# Binding the strands and loops of a Lacticaseibacillus DUF2187 protein

The binder covers a surface of strands, loops and a short helical stretch on a DUF2187 domain-containing protein from Lacticaseibacillus. Exposed hydrophobic side chains lie here among lysines, aspartates and asparagines, facing a helical minibinder of 88 residues. All structures are computed, and the binding outcomes are judged from those models rather than measured.

Target, possibly one domain of the full protein: MDTQEIALGDKVTVKKNADVPLTFKGTVEKIYVNSALLTIDDFDSEDAVVVDDLKNKTVVNFKHIRKGGKPVTAPKPEEDEKK

Starting binder: NKEEEFKKIFDELLEKEGISDGGVIMYAFNLADEASSDKVSKEDAKEKFNFIKFIYDKYKKKKLSSFKRRLLSKLSRKLKKLKKKYFN

Modelled complex:
Amino acid sequence: MDTQEIALGDKVTVKKNADVPLTFKGTVEKIYVNSALLTIDDFDSEDAVVVDDLKNKTVVNFKHIRKGGKPVTAPKPEEDEKK
Amino acid sequence: NKEEEFKKIFDELLEKEGISDGGVIMYAFNLADEASSDKVSKEDAKEKFNFIKFIYDKYKKKKLSSFKRRLLSKLSRKLKKLKKKYFN
């Protein structure tokens, strides 16, 4: 299975699972070591209360994020880690 | 020192990133996955456990929505699993 590096501004999808309480489409706002902060752009109306509770963004592990149907991986650049 | 560092990161998530309490708990889920990974040393895993526990302790006595309470219960289970793995 091919993977893609995640980047700021990417449009991604997340499916509901044991750790993520809703299915949604989002935008990558920040990249951590193994997860990303995602803005929640599109979601089923039945999840509106949860999305409001999350203030329209949440943190999701890369293993649950798809870009163009493919899993994402951390960027490979050798930049210093932020604090 | 470590507790001050944990507090700084925690406050940055809430204040600078604007992440909800539920989002912070979900951030902690990711730390738990990292701590379970064979890619981190035992020392790093224990530090992640301590940070996850710091986050959990911030919320365990707070009045939370039923949604956030379910997330917190899941975090508690992840902590128990990590404790058994690294601390016996």

Mutations always refer to the binder. Each design is built on the best design so far and compared with it.

## Around the target's Asp53

The first design, Phe67→Tyr, alters a ring in helix 4 that rests against the target's Pro21, Val50, Asp53 and Leu54. Predicted binding is reduced. Tyrosine keeps these neighbors and hydrogen bonds to Asp53, but the binder's Ser65 loses its own bond to that aspartate. The hydroxyl may compete with the serine and fit poorly in a largely nonpolar patch.

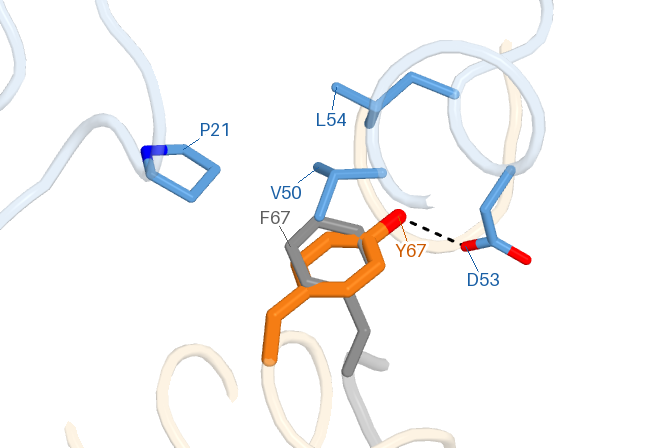
Phe67→Tyr beside target Pro21, Val50, Asp53 and Leu54, with the old side chain gray, the new one orange and target residues blue. These views use one predicted model apiece and draw its polar contacts as dashes; the text counts only contacts that most of the models share.

Ser65→Arg replaces that loop serine, the hydrogen-bond partner of target Asp53. Predicted affinity decreases. Despite its complementary charge, arginine finds no lasting partner, and the binder's Phe67 loses touch with Asp53. A short side chain probably suits this spacing better.

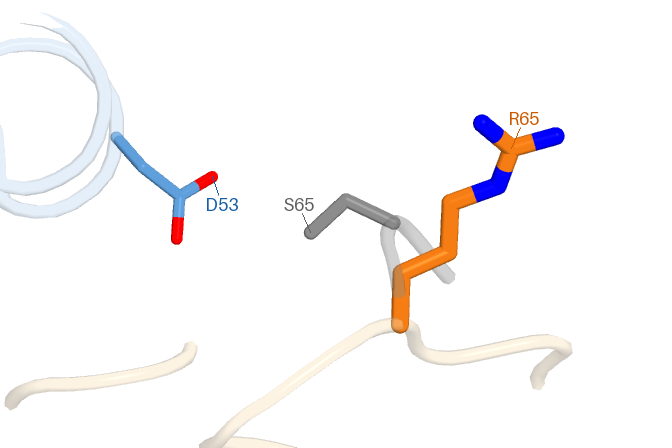
Ser65→Arg near target Asp53.

## The strand face and the Asp19 loop

In Glu17→Asp/Tyr27→Phe/Leu31→Val, the original Glu17 forms a salt bridge with target Lys30 and a backbone hydrogen bond to Lys57. Tyr27 lies against target Tyr32 and Val59, while Leu31 makes no steady contact. Predicted binding is essentially unchanged, so the starting design stays. Asp17 preserves the glutamate's interactions and adds a hydrogen bond to Tyr32, Phe27 packs as the tyrosine did, and Val31 remains off the interface.

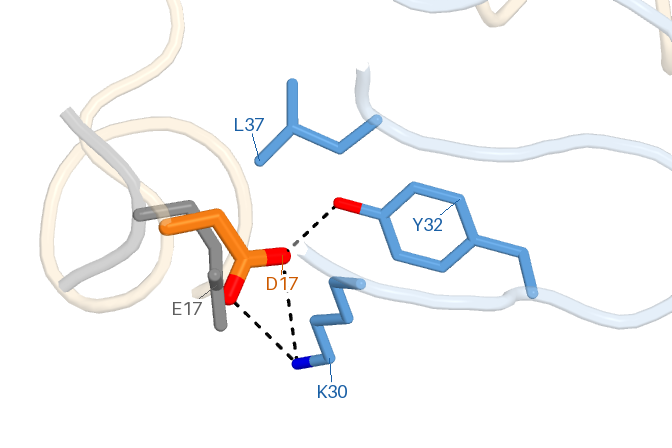
Glu17→Asp with target Lys30, Tyr32 and Leu37.

Glu17→Asp/Ser20→Gly/Glu34→Gln combines the same shortened acid with two other changes. Ser20 touches target Leu54 and Lys55 and hydrogen bonds to the Leu54 backbone, and Glu34 hydrogen bonds to target Asn34. The design comes out about level in the prediction and is not kept. Gly20 gives up the serine's bond, while Asp17 again reaches Tyr32 and Gln34 adds packing against target Val33. Gains and losses may cancel.

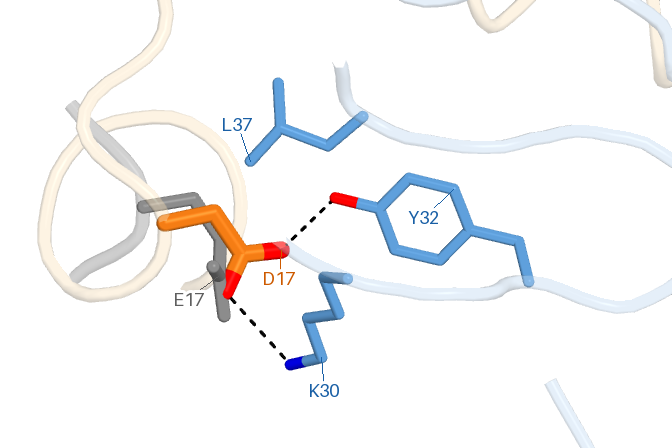
Glu17→Asp alongside target Lys30, Tyr32 and Leu37.

Glu5→Lys/Tyr27→Phe/Phe29→Ile changes a glutamate away from the interface, the ring on target Tyr32 and Val59, and a ring against target Asp19. Predicted affinity holds steady, and the mutations are set aside. Lys5 finds no partner, Phe27 keeps its packing, and Ile29 loses contact with Asp19. That loss appears tolerable in this combination.

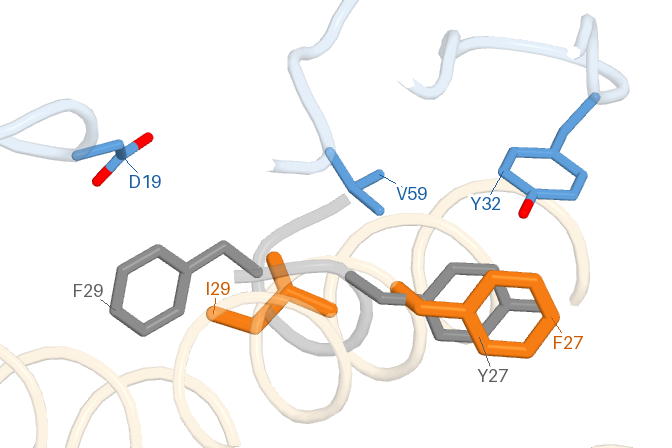
Tyr27→Phe and Phe29→Ile with target Asp19, Tyr32 and Val59.

Lys78→Arg exchanges the helix 4 residue that forms a salt bridge with target Asp19. This design is expected to be a weaker binder. Arginine keeps the bridge, so the contacts do not explain the decline.

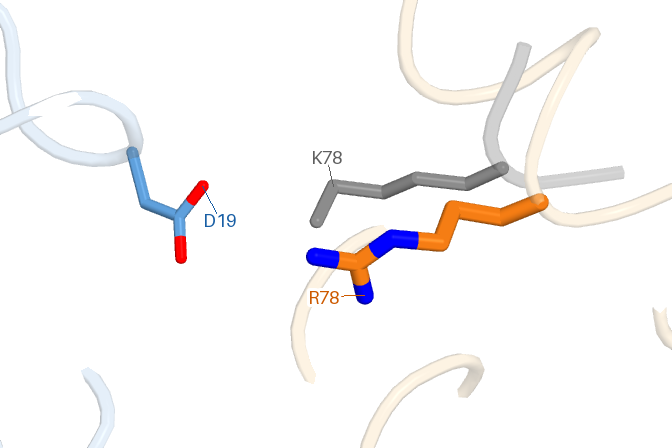
Lys78→Arg next to target Asp19.

Glu17→Asp/Tyr27→Phe/Phe67→Leu alters the residues facing target Lys30, the Tyr32 and Val59 pair, and the patch around Pro21 and Leu54. Predicted binding is improved, and this becomes the best design so far, with all three mutations carried forward. Asp17 adds its bond to Tyr32, while Phe27 and Leu67 retain their predecessors' neighbors. Since the first two mutations made no difference alongside Leu31→Val, a better fit by leucine is plausible, though no design isolates it.

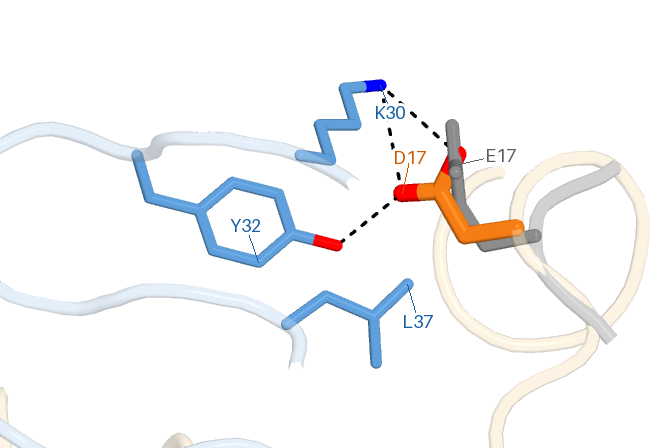
Glu17→Asp facing target Lys30, Tyr32 and Leu37.

## Helix 2 against the target's strands

Gly23→Ser/Phe27→Tyr/Asn30→Lys changes the inward face of helix 2. Gly23 grazes target Leu54, Thr58 and Val59, Phe27 rests on Tyr32 and Val59, and Asn30 touches Asn34 and Ser35 while hydrogen bonding to Asn61. Predicted affinity decreases sharply, and the model cannot place the binder reliably. Tyr27 was accommodated in the starting design, so crowding at position 23 or the long, charged Lys30 on the binder is the likelier cause.

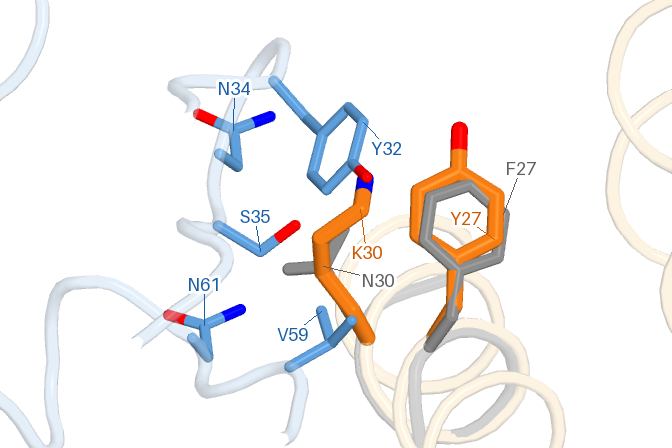
Asn30→Lys and Phe27→Tyr, with the variant laid onto the earlier pose, beside target Tyr32, Asn34, Ser35, Val59 and Asn61.

Asn30→Leu/Leu67→Arg/Lys68→His replaces the asparagine bonded to target Asn61, the leucine on the Pro21 patch, and a lysine paired with target Asp53. The design falls far behind in the prediction. Leu30 packs against target Val59, Val60 and Asn61 without the hydrogen bond. Arg67 forms a salt bridge with Asp53 but abandons the hydrophobic patch, and His68 hydrogen bonds to Asp53. The new interactions apparently cannot repay the losses, though the mutations' separate effects are unknown.

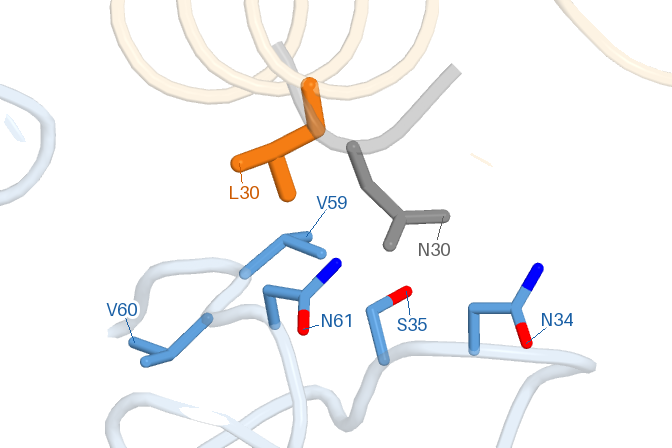
Asn30→Leu among target Asn34, Ser35, Val59, Val60 and Asn61.

## The Ala18 edge and the Lys30 side

Lys74→Ile replaces a helix 4 lysine that leans on target Ala18. Predicted binding is about the same, and the lysine stays. Isoleucine only brushes Ala18 and Asp19, suggesting that this edge contact contributes little.

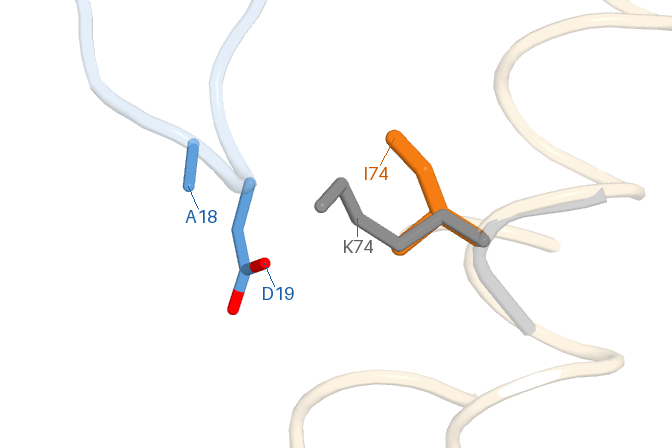
Lys74→Ile near target Ala18 and Asp19.

Ile19→Leu reshapes a loop residue nestled against target Leu37 and Val59. Predicted affinity is essentially unchanged, so Ile19 remains. Leucine keeps both contacts and also reaches target Thr58. Either hydrophobic shape seems to serve.

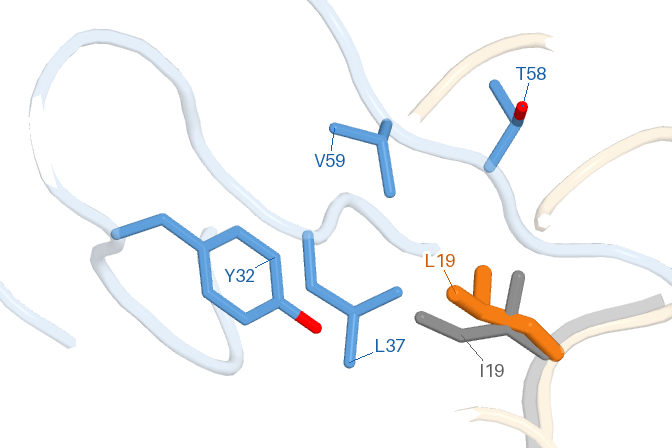
Ile19→Leu with target Tyr32, Leu37, Thr58 and Val59.

Asp17→Ile removes the carboxylate that pairs with target Lys30 and hydrogen bonds to Tyr32. Predicted binding is greatly reduced. Isoleucine packs against Lys30 and Leu37 and keeps the backbone bond to Lys57, but both polar side-chain interactions disappear, as does the contact between binder Leu13 and Tyr32. Because glutamate also serves here, the negative charge is probably what matters most.

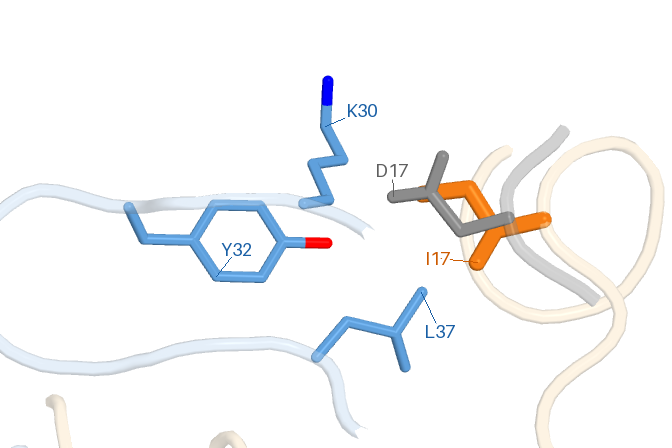
Asp17→Ile beside target Lys30, Tyr32 and Leu37.

Asp17→Ala/Glu34→Lys/Ser65→Thr changes that same acid, the glutamate bonded to target Asn34, and the serine bonded to target Asp53. The result is expected to be a much weaker binder. Ala17 retains only the backbone bond to Lys57, Lys34 barely reaches target Val33 and Asn34, and Thr65 preserves the bond to Asp53. Losing the acid at 17 fits the isoleucine result, although Lys34 may share responsibility.

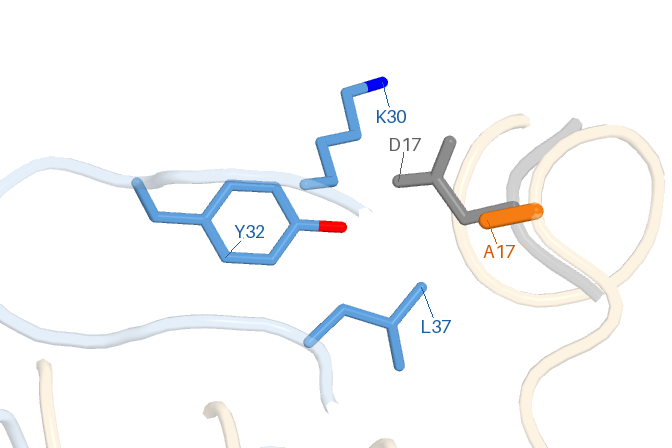
Asp17→Ala near target Lys30, Tyr32 and Leu37.

## The helical stretch and the Asp19 loop

Leu67→Asp/Lys74→Glu/Lys78→Tyr alters helix 4 where it meets the target's Pro21 patch, Ala18 and Asp19, respectively. Predicted affinity decreases steeply. None of the new residues holds a steady contact. Hydrophobic packing and a salt bridge vanish together, and the added acids are probably repelled by target Asp53 and Asp19.

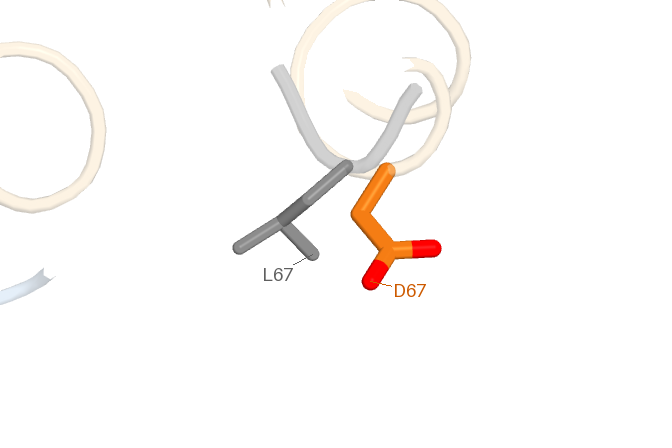
Leu67→Asp, with the old binder laid onto the new pose and no target residue close enough to be drawn.

Ser20→Gly, now on its own, removes the side chain that touches target Leu54 and Lys55 and bonds to the Leu54 backbone. The design comes out behind in the prediction. Glycine makes only glancing contact and may also loosen the loop. Its accompanying mutations may have masked this cost earlier.

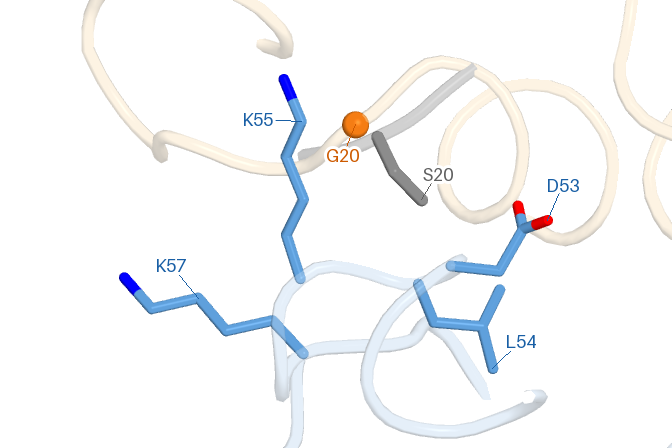
Ser20→Gly with target Asp53, Leu54, Lys55 and Lys57.

Phe29→Val shrinks the ring lying against target Asp19. Predicted binding is reduced by a large margin. Valine makes no lasting contact, binder Met26 leaves target Thr58, and binder Asp33 loses its salt bridge with target Lys63. Yet the earlier Ile29 design lost these same contacts without a net penalty, so they are an incomplete explanation. Valine's smaller size and poor helix propensity, or the different surrounding sequence, may matter.

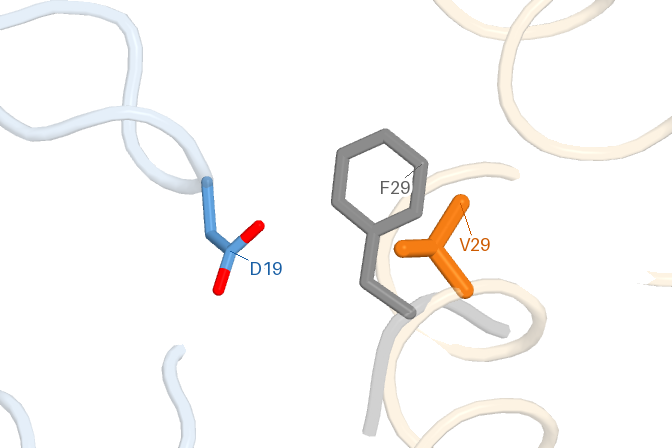
Phe29→Val near target Asp19.

## Along helix 2 and its neighboring loop

Gly23→Met/Met26→Gln/Asp33→Lys changes the glycine near target Leu54, Thr58 and Val59, the methionine against Val20, Pro21 and Thr58, and an aspartate that pairs with Lys63 while sitting near Asp19. The design lands far behind in the prediction, with no dependable bound arrangement. Crowding at 23, lost hydrophobic packing at 26 and repulsion from Lys63 could each contribute.

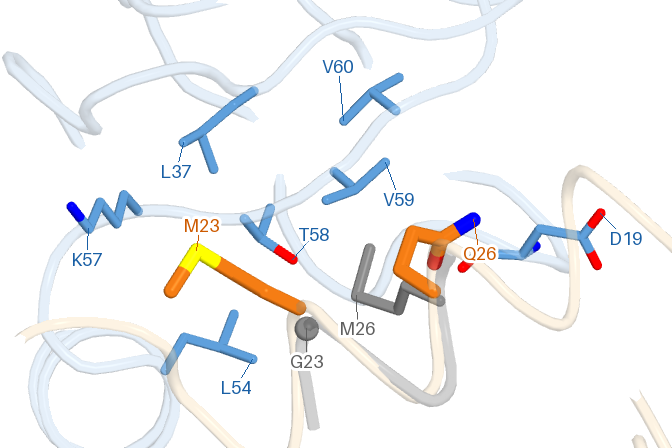
Met26→Gln and Gly23→Met, with the variant laid onto the earlier pose, among target Asp19, Leu37, Leu54, Lys57, Thr58, Val59 and Val60.

Glu34→Gln neutralizes the side chain that touches and hydrogen bonds to target Asn34. Predicted affinity increases, and the mutation joins the best design so far. Glutamine keeps the bond and adds packing against target Val33. Elsewhere, binder Asp33 gains a hydrogen bond to target Asn61, and binder Glu12 and Phe27 engage target Lys83. An amide, able to donate as well as accept hydrogen bonds, probably suits this uncharged loop better than an acid.

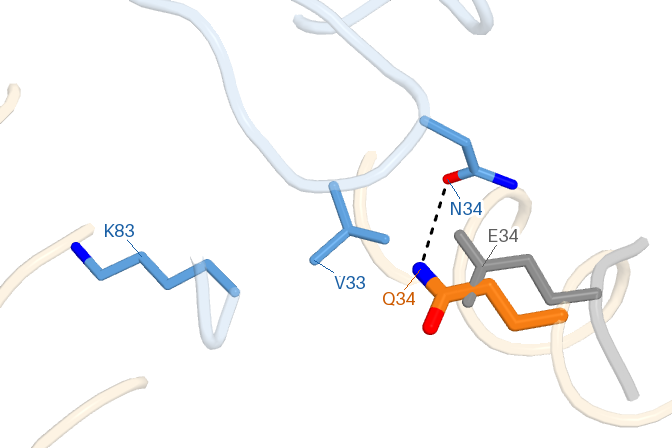
Glu34→Gln with target Val33, Asn34 and Lys83.

Ser20→Gly/Phe29→Ile/Ile52→Thr replaces the serine bonded to target Leu54, the ring on target Asp19, and a helix 3 residue outside the interface. Predicted binding is strongly reduced. Gly20 loses the hydrogen bond, Ile29 leaves Asp19, and Thr52 makes no contact. Binder Asp33 also parts from target Asn61 and Lys63. Ser20→Gly was costly alone, and the other mutations may compound it, perhaps partly by weakening the binder's own packing.

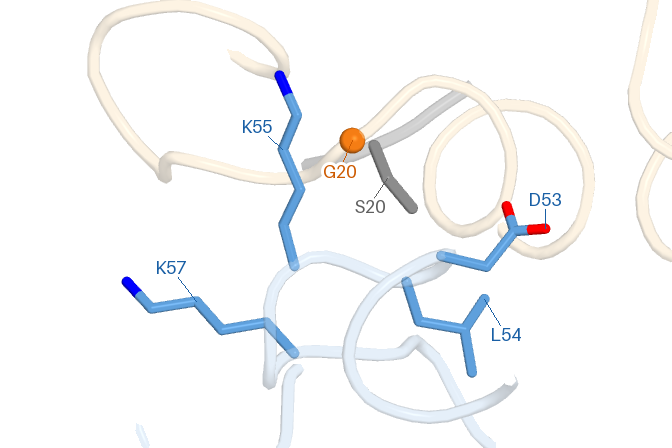
Ser20→Gly beside target Asp53, Leu54, Lys55 and Lys57.

## The whole interface

The best design overall carries Glu17→Asp/Tyr27→Phe/Glu34→Gln/Phe67→Leu. It has a confidently modelled interface and is expected to be a stronger binder than the starting design.

Final binder: NKEEEFKKIFDELLEKDGISDGGVIMFAFNLADQASSDKVSKEDAKEKFNFIKFIYDKYKKKKLSSLKRRLLSKLSRKLKKLKKKYFN

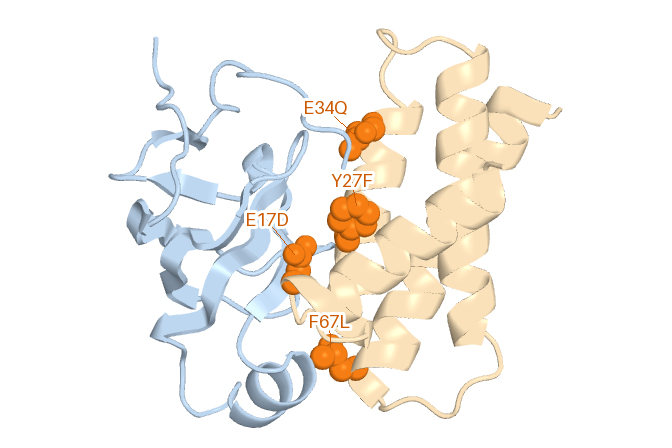
The final complex, with the target pale blue, the binder pale orange and side chains that differ from the start as orange spheres.

The predictions favor hydrophobic packing framed by short, well-placed polar side chains. Binder position 17 wants an acid facing target Lys30, Ser20 should keep its bond to the Leu54 backbone, and position 34 prefers glutamine beside target Val33 and Asn34. Around target Asp19, the favored residues are phenylalanine at 29 and lysine at 78, while a small hydroxyl side chain at 65 suits target Asp53.

For packing, the models favor a nonpolar residue such as leucine at 67 against target Pro21, Val50 and Leu54, and accept isoleucine or leucine at 19 and either tested ring at 27. Gly23, Met26, Asn30 and Asp33 are worth keeping, though they were changed only in combinations. Position 74 appears more forgiving. The predictions argue against removing the acid at 17, shrinking 29 to valine, placing arginine at 65 or 78, or putting tyrosine or a charge at 67.